# Tuning a minibinder against a Flavobacteriia CSD domain-containing protein

The target was a CSD domain-containing protein from Flavobacteriia.

Target sequence: MLQNTIFVKKLLGIELGVPKREKEEIDTIMTGFISFFDTSKGFGFIMDEGGEKIFVHQSNITGEPLERSKVQFEKEKEPKGWVAFRVKII

Starting binder sequence: SAEEEEARSMGPRFARAIMALPGLSDDEFAAEARDIVRMVFNFMGLSDREARLLLKFILEYYEENR

The predicted pose of the binder on its target:
Amino acid sequence: MLQNTIFVKKLLGIELGVPKREKEEIDTIMTGFISFFDTSKGFGFIMDEGGEKIFVHQSNITGEPLERSKVQFEKEKEPKGWVAFRVKII
Amino acid sequence: SAEEEEARSMGPRFARAIMALPGLSDDEFAAEARDIVRMVFNFMGLSDREARLLLKFILEYYEENR
């Protein structure tokens, strides 16, 4: 059980560590559109509603990834950048 | 070379995608182009040469078509 004292909260705030509270929801489903897709290399970018550029590999896309297609997706920040998962053409 | 031909093919496609965004200055275009190339390099594993060629062709297309 995590300590709730000021000192412990400061340390745990850095690692805060309640690691996945924000991540266990599916309410992070986003919408956007495919701004670029290269069928020969199997990757593209999604522009989300907030203007973020999000990398997507075709293996994470259900349906035909045509440019300008509207999509629903989940995103995750990696050290390399934003990546999309569970991308569906709508 | 095959690397050069691929970069020559992809560069204009990226440039057009960026130019579809409204209101970018020349500096903002270049920053976006570098960011795209960095992401492709990181996620797709481009060689250094492929990345430089891709950026070169993105910027060349922009200069010729802006």
């Amino acid at each position: 059980m995590l300590q709730n004292t000021i000192f412990v909260k400061k340390l745990l705030g850095i690692e805060l560590g309640v690691p996945k509270r924000e991540k266990e929801e599916i309410d992070t489903i986003m919408t956007g559109f495919i701004s670029f897709f290269d069928t020969s290399k199997g990757f593209g970018f999604i522009m989300d509603e907030g203007g973020e550029k999000i990398f997507v590999h075709q293996s994470n896309i259900t349906g035909e990834p045509l440019e300008r297609s509207k999509v629903q997706f989940e995103k995750e920040k990696e050290p390399k950048g934003w990546v999309a998962f569970r991308v569906k053409i709508i | 070379s095959a690397e050069e031909e691929e970069a020559r093919s992809m560069g204009p496609r990226f440039a057009r995608a960026i130019m579809a965004l409204p209101g970018l200055s020349d500096d903002e275009f270049a920053a976006e182009a570098r960011d795209i190339v960095r992401m492709v390099f990181n996620f797709m594993g481009l060689s250094d040469r492929e990345a430089r060629l891709l950026l070169k062709f993105i910027l060349e297309y922009y200069e010729e078509n802006r």

All structures and effects on binding described here were computed predictions, not measurements.

## 1. Position 21, L to S

The first candidate changed L to S at position 21 and was predicted to be neutral. Binder L21, in a loop, had only grazed target M47, so there was probably little to lose when serine made no lasting contact. The starting design remained the parent sequence.

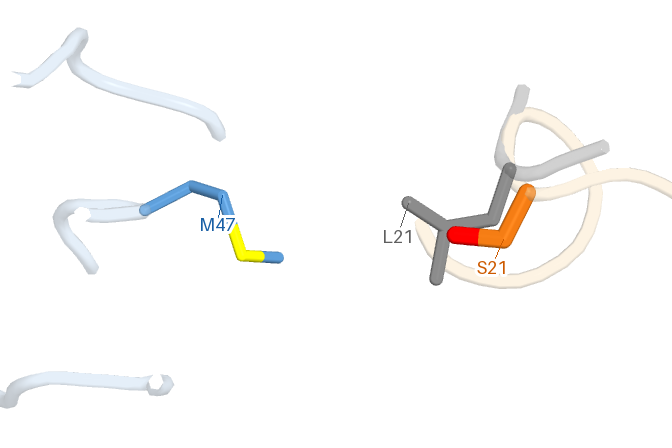
L to S at position 21 near target M47, with the old side chain in gray, the new one in orange and the target in blue. Each close-up shows one of several predicted models, with close polar atoms joined by dashes; only those that persist from model to model count as bonds in the text.

## 2. Position 35, D to A

Changing D to A at position 35 was predicted to be deleterious. In helix 2, binder D35 had rested against target K53 and formed a salt bridge with it. The candidate could not be placed reliably on the target and was dropped; losing the charge pair was a plausible cause.

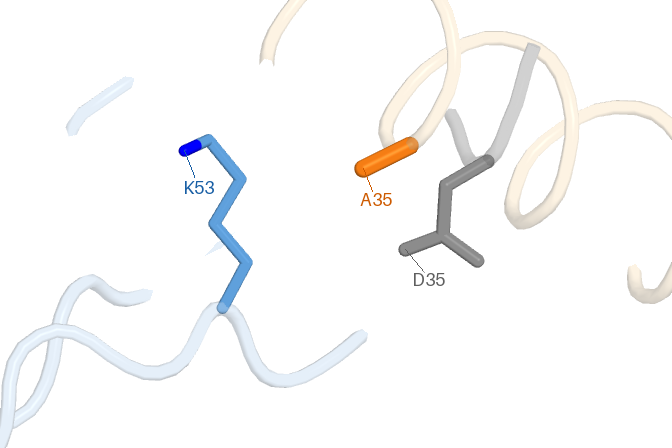
D to A at position 35, with target K53.

## 3. Position 14, F to A

For F to A at position 14, the prediction was neutral. Binder F14, in helix 1, had lain against target F36, F43 and F45, whereas alanine only brushed F36. Elsewhere, binder R38 gained a hydrogen bond to the backbone of target K80. The ring seemed dispensable despite its contacts, but the parent sequence stayed unchanged.

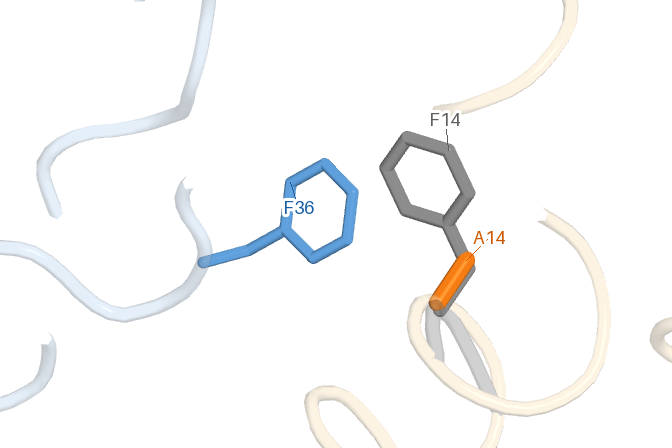
F to A at position 14 beside target F36, with the old binder laid onto the new pose.

## 4. Position 14, F to L

The change from F to L at position 14 was predicted to be beneficial. Leucine kept the contact with target F36 but not those with F43 and F45, while binder E32 settled against target K53. A medium-sized aliphatic side chain may have fitted this aromatic surface more comfortably than a rigid ring, while filling more space than alanine. This candidate became the parent sequence.

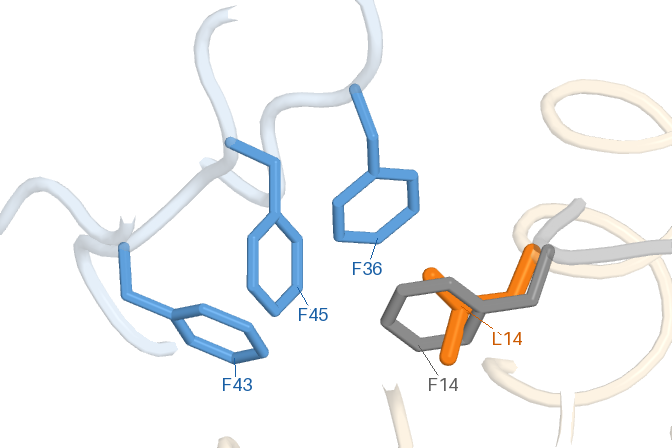
F to L at position 14, with target F36, F43 and F45.

## 5. Position 20, A to L

A candidate carrying A to L at position 20 was predicted to be beneficial. Binder A20, in helix 1, had made no stable contact, but leucine reached target F33 and M47, probably extending the buried hydrophobic surface. Binder A17, L21 and M39 also gained contacts with target S35, G51 and F55, respectively, although binder E32 lost its packing against target K53. L20 was carried forward with L14.

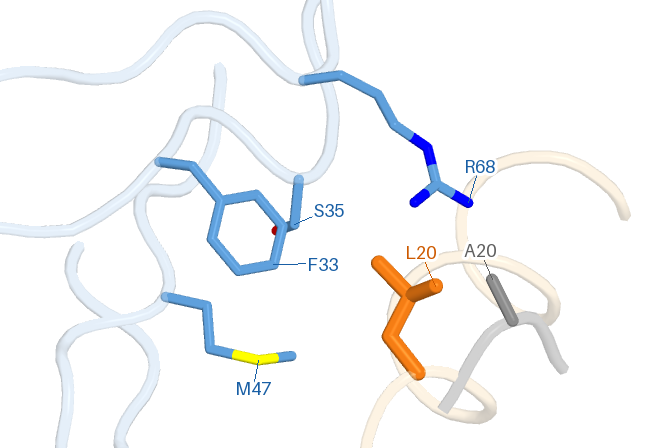
A to L at position 20, with target F33, S35, M47 and R68.

## 6. Position 43, F to G

Changing F to G at position 43 was predicted to be strongly deleterious. The binder's F43, in helix 2, had nestled against target F55, K80, G81 and V83, and with glycine no trustworthy arrangement of the complex emerged. Glycine removes the whole side chain and also tends to destabilize helices, so either effect could have contributed. The phenylalanine was retained.

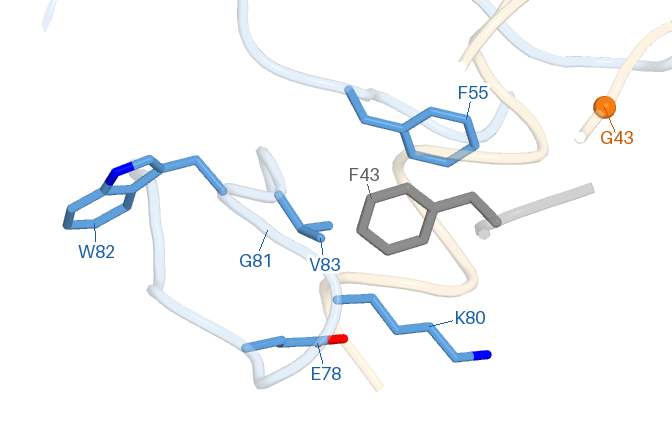
F to G at position 43, laid onto the earlier design's pose, with target F55, E78, K80, G81, W82 and V83.

## 7. Position 40, V to I

The prediction for V to I at position 40 was strongly deleterious. Binder V40, in helix 2, had sat against the rings of target F43 and F45, and the candidate's placement was too uncertain to read new contacts from. Isoleucine is just one methylene group larger, which suggested a snug site with little spare room. Valine stayed.

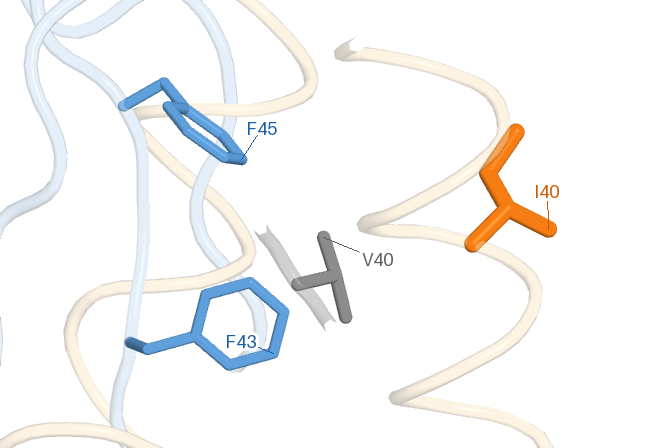
V to I at position 40, laid onto the earlier design's pose, with target F43 and F45.

## 8. Position 6, E to Y

A change of E to Y at position 6 was predicted to be deleterious. Binder E6, in helix 1, had leaned on target K41. Tyrosine kept that contact and added packing and a hydrogen bond with target D38, but binder M10 lost target K41 and binder M39 lost target F55. Those losses, or the removal of a negative charge beside a lysine, may have outweighed the gains. The change was discarded.

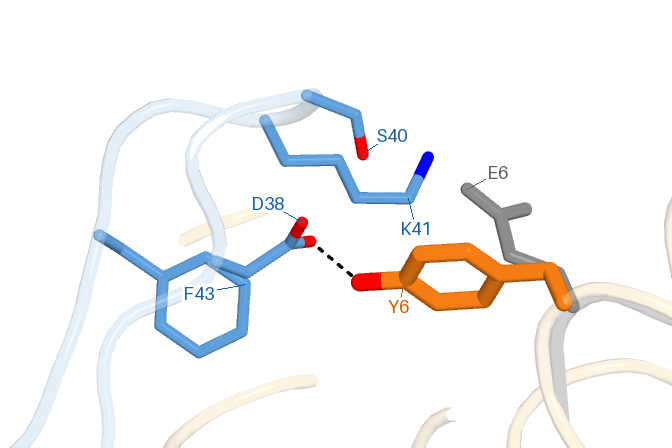
E to Y at position 6, with target D38, S40, K41 and F43.

## 9. Position 49, R to D

Changing R to D at position 49 was predicted to be highly deleterious. Neither side chain at this helix 3 position made persistent contact with the target, yet the binder shifted its placement. Direct contacts did not explain the result, though the charge reversal might have disturbed the binder itself. The parent sequence kept R49.

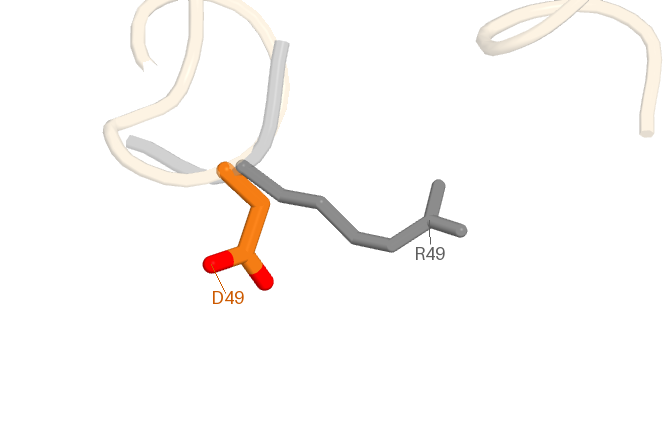
R to D at position 49, with the old binder laid onto the new pose and no target residue near enough to draw.

## 10. Position 36, I to Y

With I to Y at position 36, the predicted effect was beneficial. Both side chains, in helix 2, lay against target F45 and K53. Elsewhere, binder N42 gained a backbone hydrogen bond with target K80, and binder M39 lost contact with target F55. Tyrosine's broad ring may have better covered the target phenylalanine and the hydrocarbon stem of the lysine. Y36 joined L14 and L20 in the parent sequence.

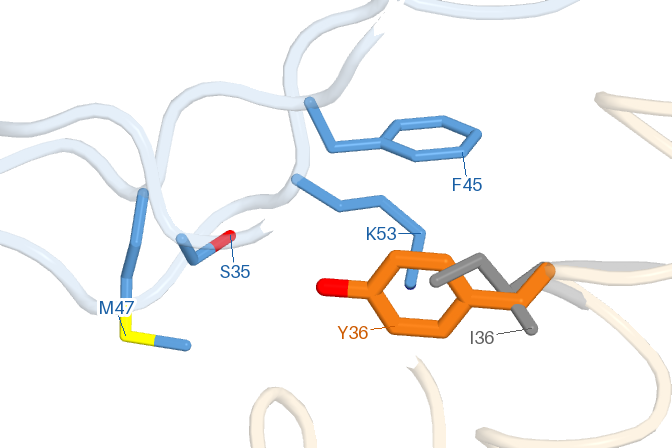
I to Y at position 36, with target S35, F45, M47 and K53.

## 11. Position 17, A to G

The change from A to G at position 17 was predicted to be deleterious. Binder A17, in helix 1, had fitted against target S35, which glycine scarcely reached. Binder L20 traded target M47 for R68, and binder Y36 gained contact with target M47 and a hydrogen bond to target S35. Meanwhile, binder M39 lost target G81, and binder N42 lost its hydrogen bond with target K80. Alanine may therefore have steadied both the helix and its neighbors, and it was kept.

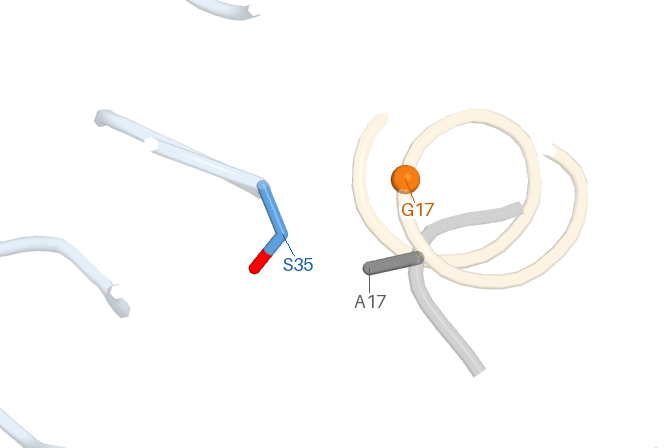
A to G at position 17, with target S35.

## 12. Position 44, M to I

Changing M to I at position 44 was predicted to be neutral. Binder M44, in helix 2, had touched target K41, F43 and F55. Isoleucine lost the lysine but still met both rings, apparently preserving enough hydrophobic contact. The parent sequence stood.

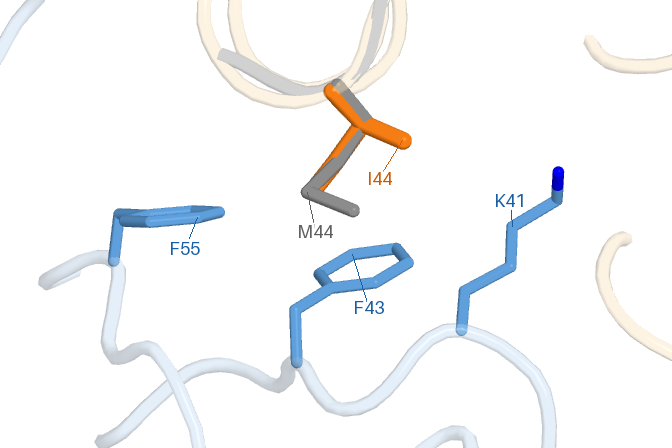
M to I at position 44, with target K41, F43 and F55.

## 13. Position 14, L to M

A neutral prediction followed the change of L to M at position 14. In this parent sequence, binder L14 contacted both target F36 and F45. Methionine met only F36, while binder R13 gained a salt bridge with target D38. The result fitted a preference for medium-sized, nonaromatic hydrophobic residues here, and leucine remained.

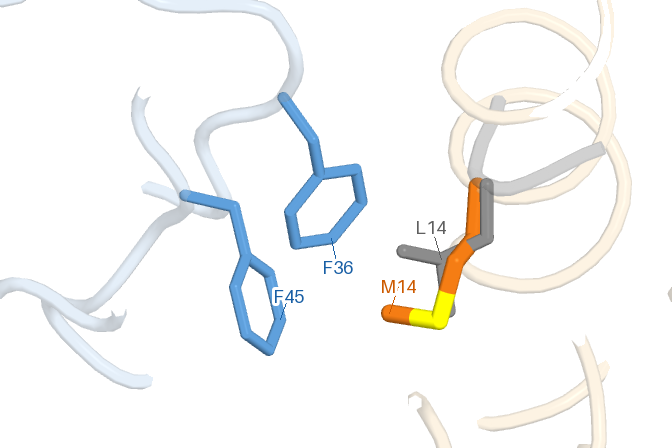
L to M at position 14, with target F36 and F45.

## 14. Position 39, M to F

The candidate with M to F at position 39 was predicted to be strongly deleterious. Both residues, in helix 2, contacted target F45, K53 and G81, and binder R13 even gained a salt bridge with target D38. The contacts thus left the outcome unexplained; perhaps a rigid ring could not follow the surface as flexible methionine had. M39 was retained.

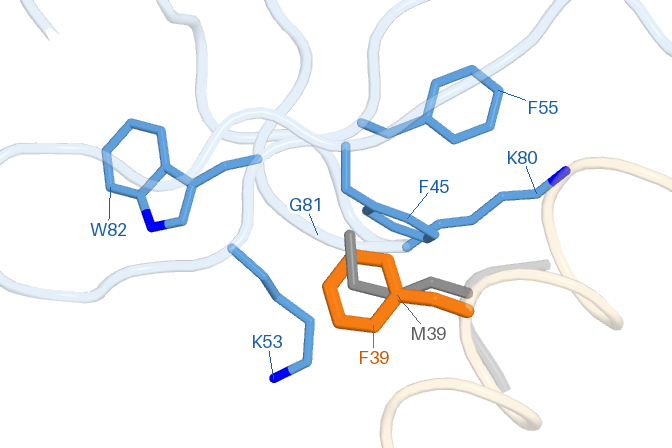
M to F at position 39, with target F45, K53, F55, K80, G81 and W82.

## 15. Position 32, E to Y

For E to Y at position 32, the prediction was deleterious. Binder E32, in helix 2, had formed a salt bridge with target K53, which the uncharged tyrosine merely skimmed. A new salt bridge between binder R13 and target D38 apparently did not compensate. As at position 35, this pointed to a need for negative charge near target K53, and glutamate stayed.

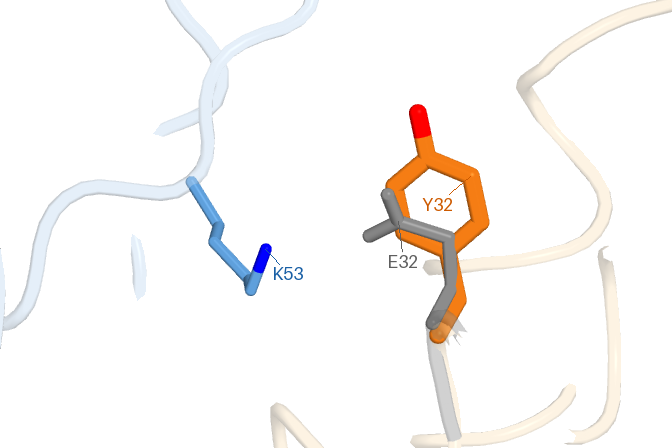
E to Y at position 32, with target K53.

## 16. Position 42, N to R

Changing N to R at position 42 was predicted to be neutral. Like binder N42 in helix 2, arginine rested against target K80, but the backbone hydrogen bond disappeared. That bond therefore seemed not to be essential on its own. The change was not adopted.

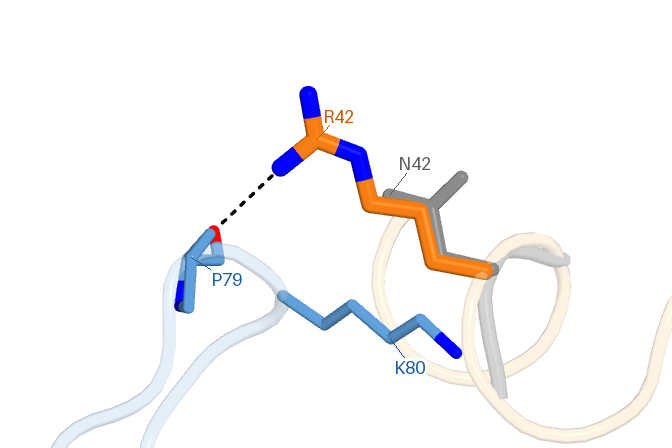
N to R at position 42, with target P79 and K80.

## 17. Position 21, L to M

The predicted effect of L to M at position 21 was neutral. By now, binder L21 lay against target M47 and G51. Methionine kept only the M47 contact, and binder R13 gained a salt bridge with target D38. This loop position again appeared tolerant, and the parent sequence kept leucine.

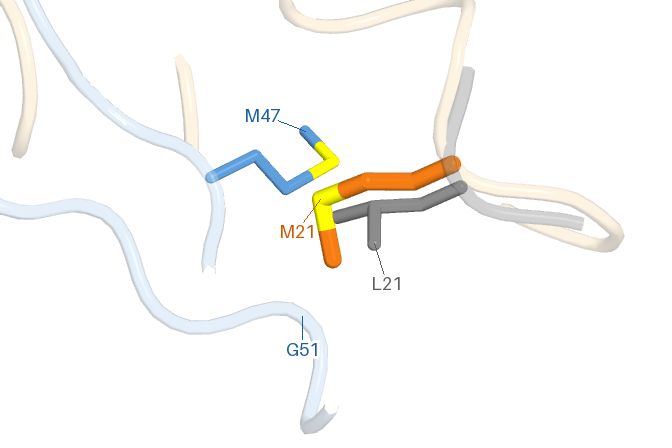
L to M at position 21, with target M47 and G51.

## 18. Position 44, M to Y

A change of M to Y at position 44 was predicted to be neutral. Tyrosine preserved methionine's contacts with target K41 and F43 but lost target F55. Together with the isoleucine candidate, this suggested that several shapes could serve here, all of which reached target F43. Methionine remained.

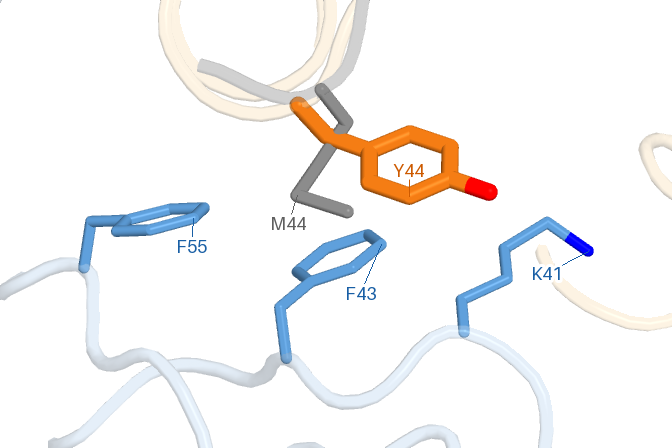
M to Y at position 44, with target K41, F43 and F55.

## The final design

The best design was candidate 10, which combined F to L at position 14, A to L at position 20 and I to Y at position 36. Together these changes were predicted to be strongly beneficial relative to the start, and the interface was modelled with confidence.

Final sequence: SAEEEEARSMGPRLARAIMLLPGLSDDEFAAEARDYVRMVFNFMGLSDREARLLLKFILEYYEENR

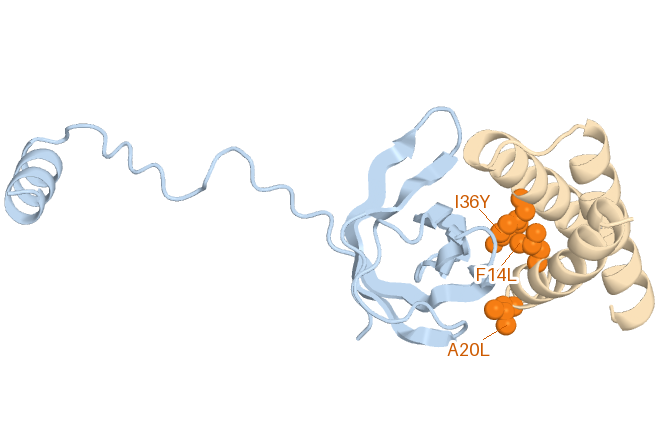
The whole final complex, with the target in pale blue, the binder in pale orange and the side chains that differ from the start as orange spheres.

## What this target wants from a binder

The predictions favored closely fitted hydrophobic cover for the target's strand residues F36, F43, F45 and F55. Binder helix 2 supplied much of it, with an aromatic Y36, a flexible M39, a compact V40 and a large ring at F43. On binder helix 1, they favored leucine or methionine at position 14, alanine over glycine at 17, and a leucine at 20 long enough to reach target F33 and M47.

Around this core, the predictions favored acidic residues facing lysines: binder E32 and D35 at target K53, and binder E6 at target K41. Binder positions 21, 42 and 44 tolerated the alternatives tried.

The changes to avoid, by these predictions, were glycine at binder positions 17 and 43, extra bulk at 39 and 40, loss of those acidic side chains, and charge reversal at 49, even though that residue made no lasting contact with the target.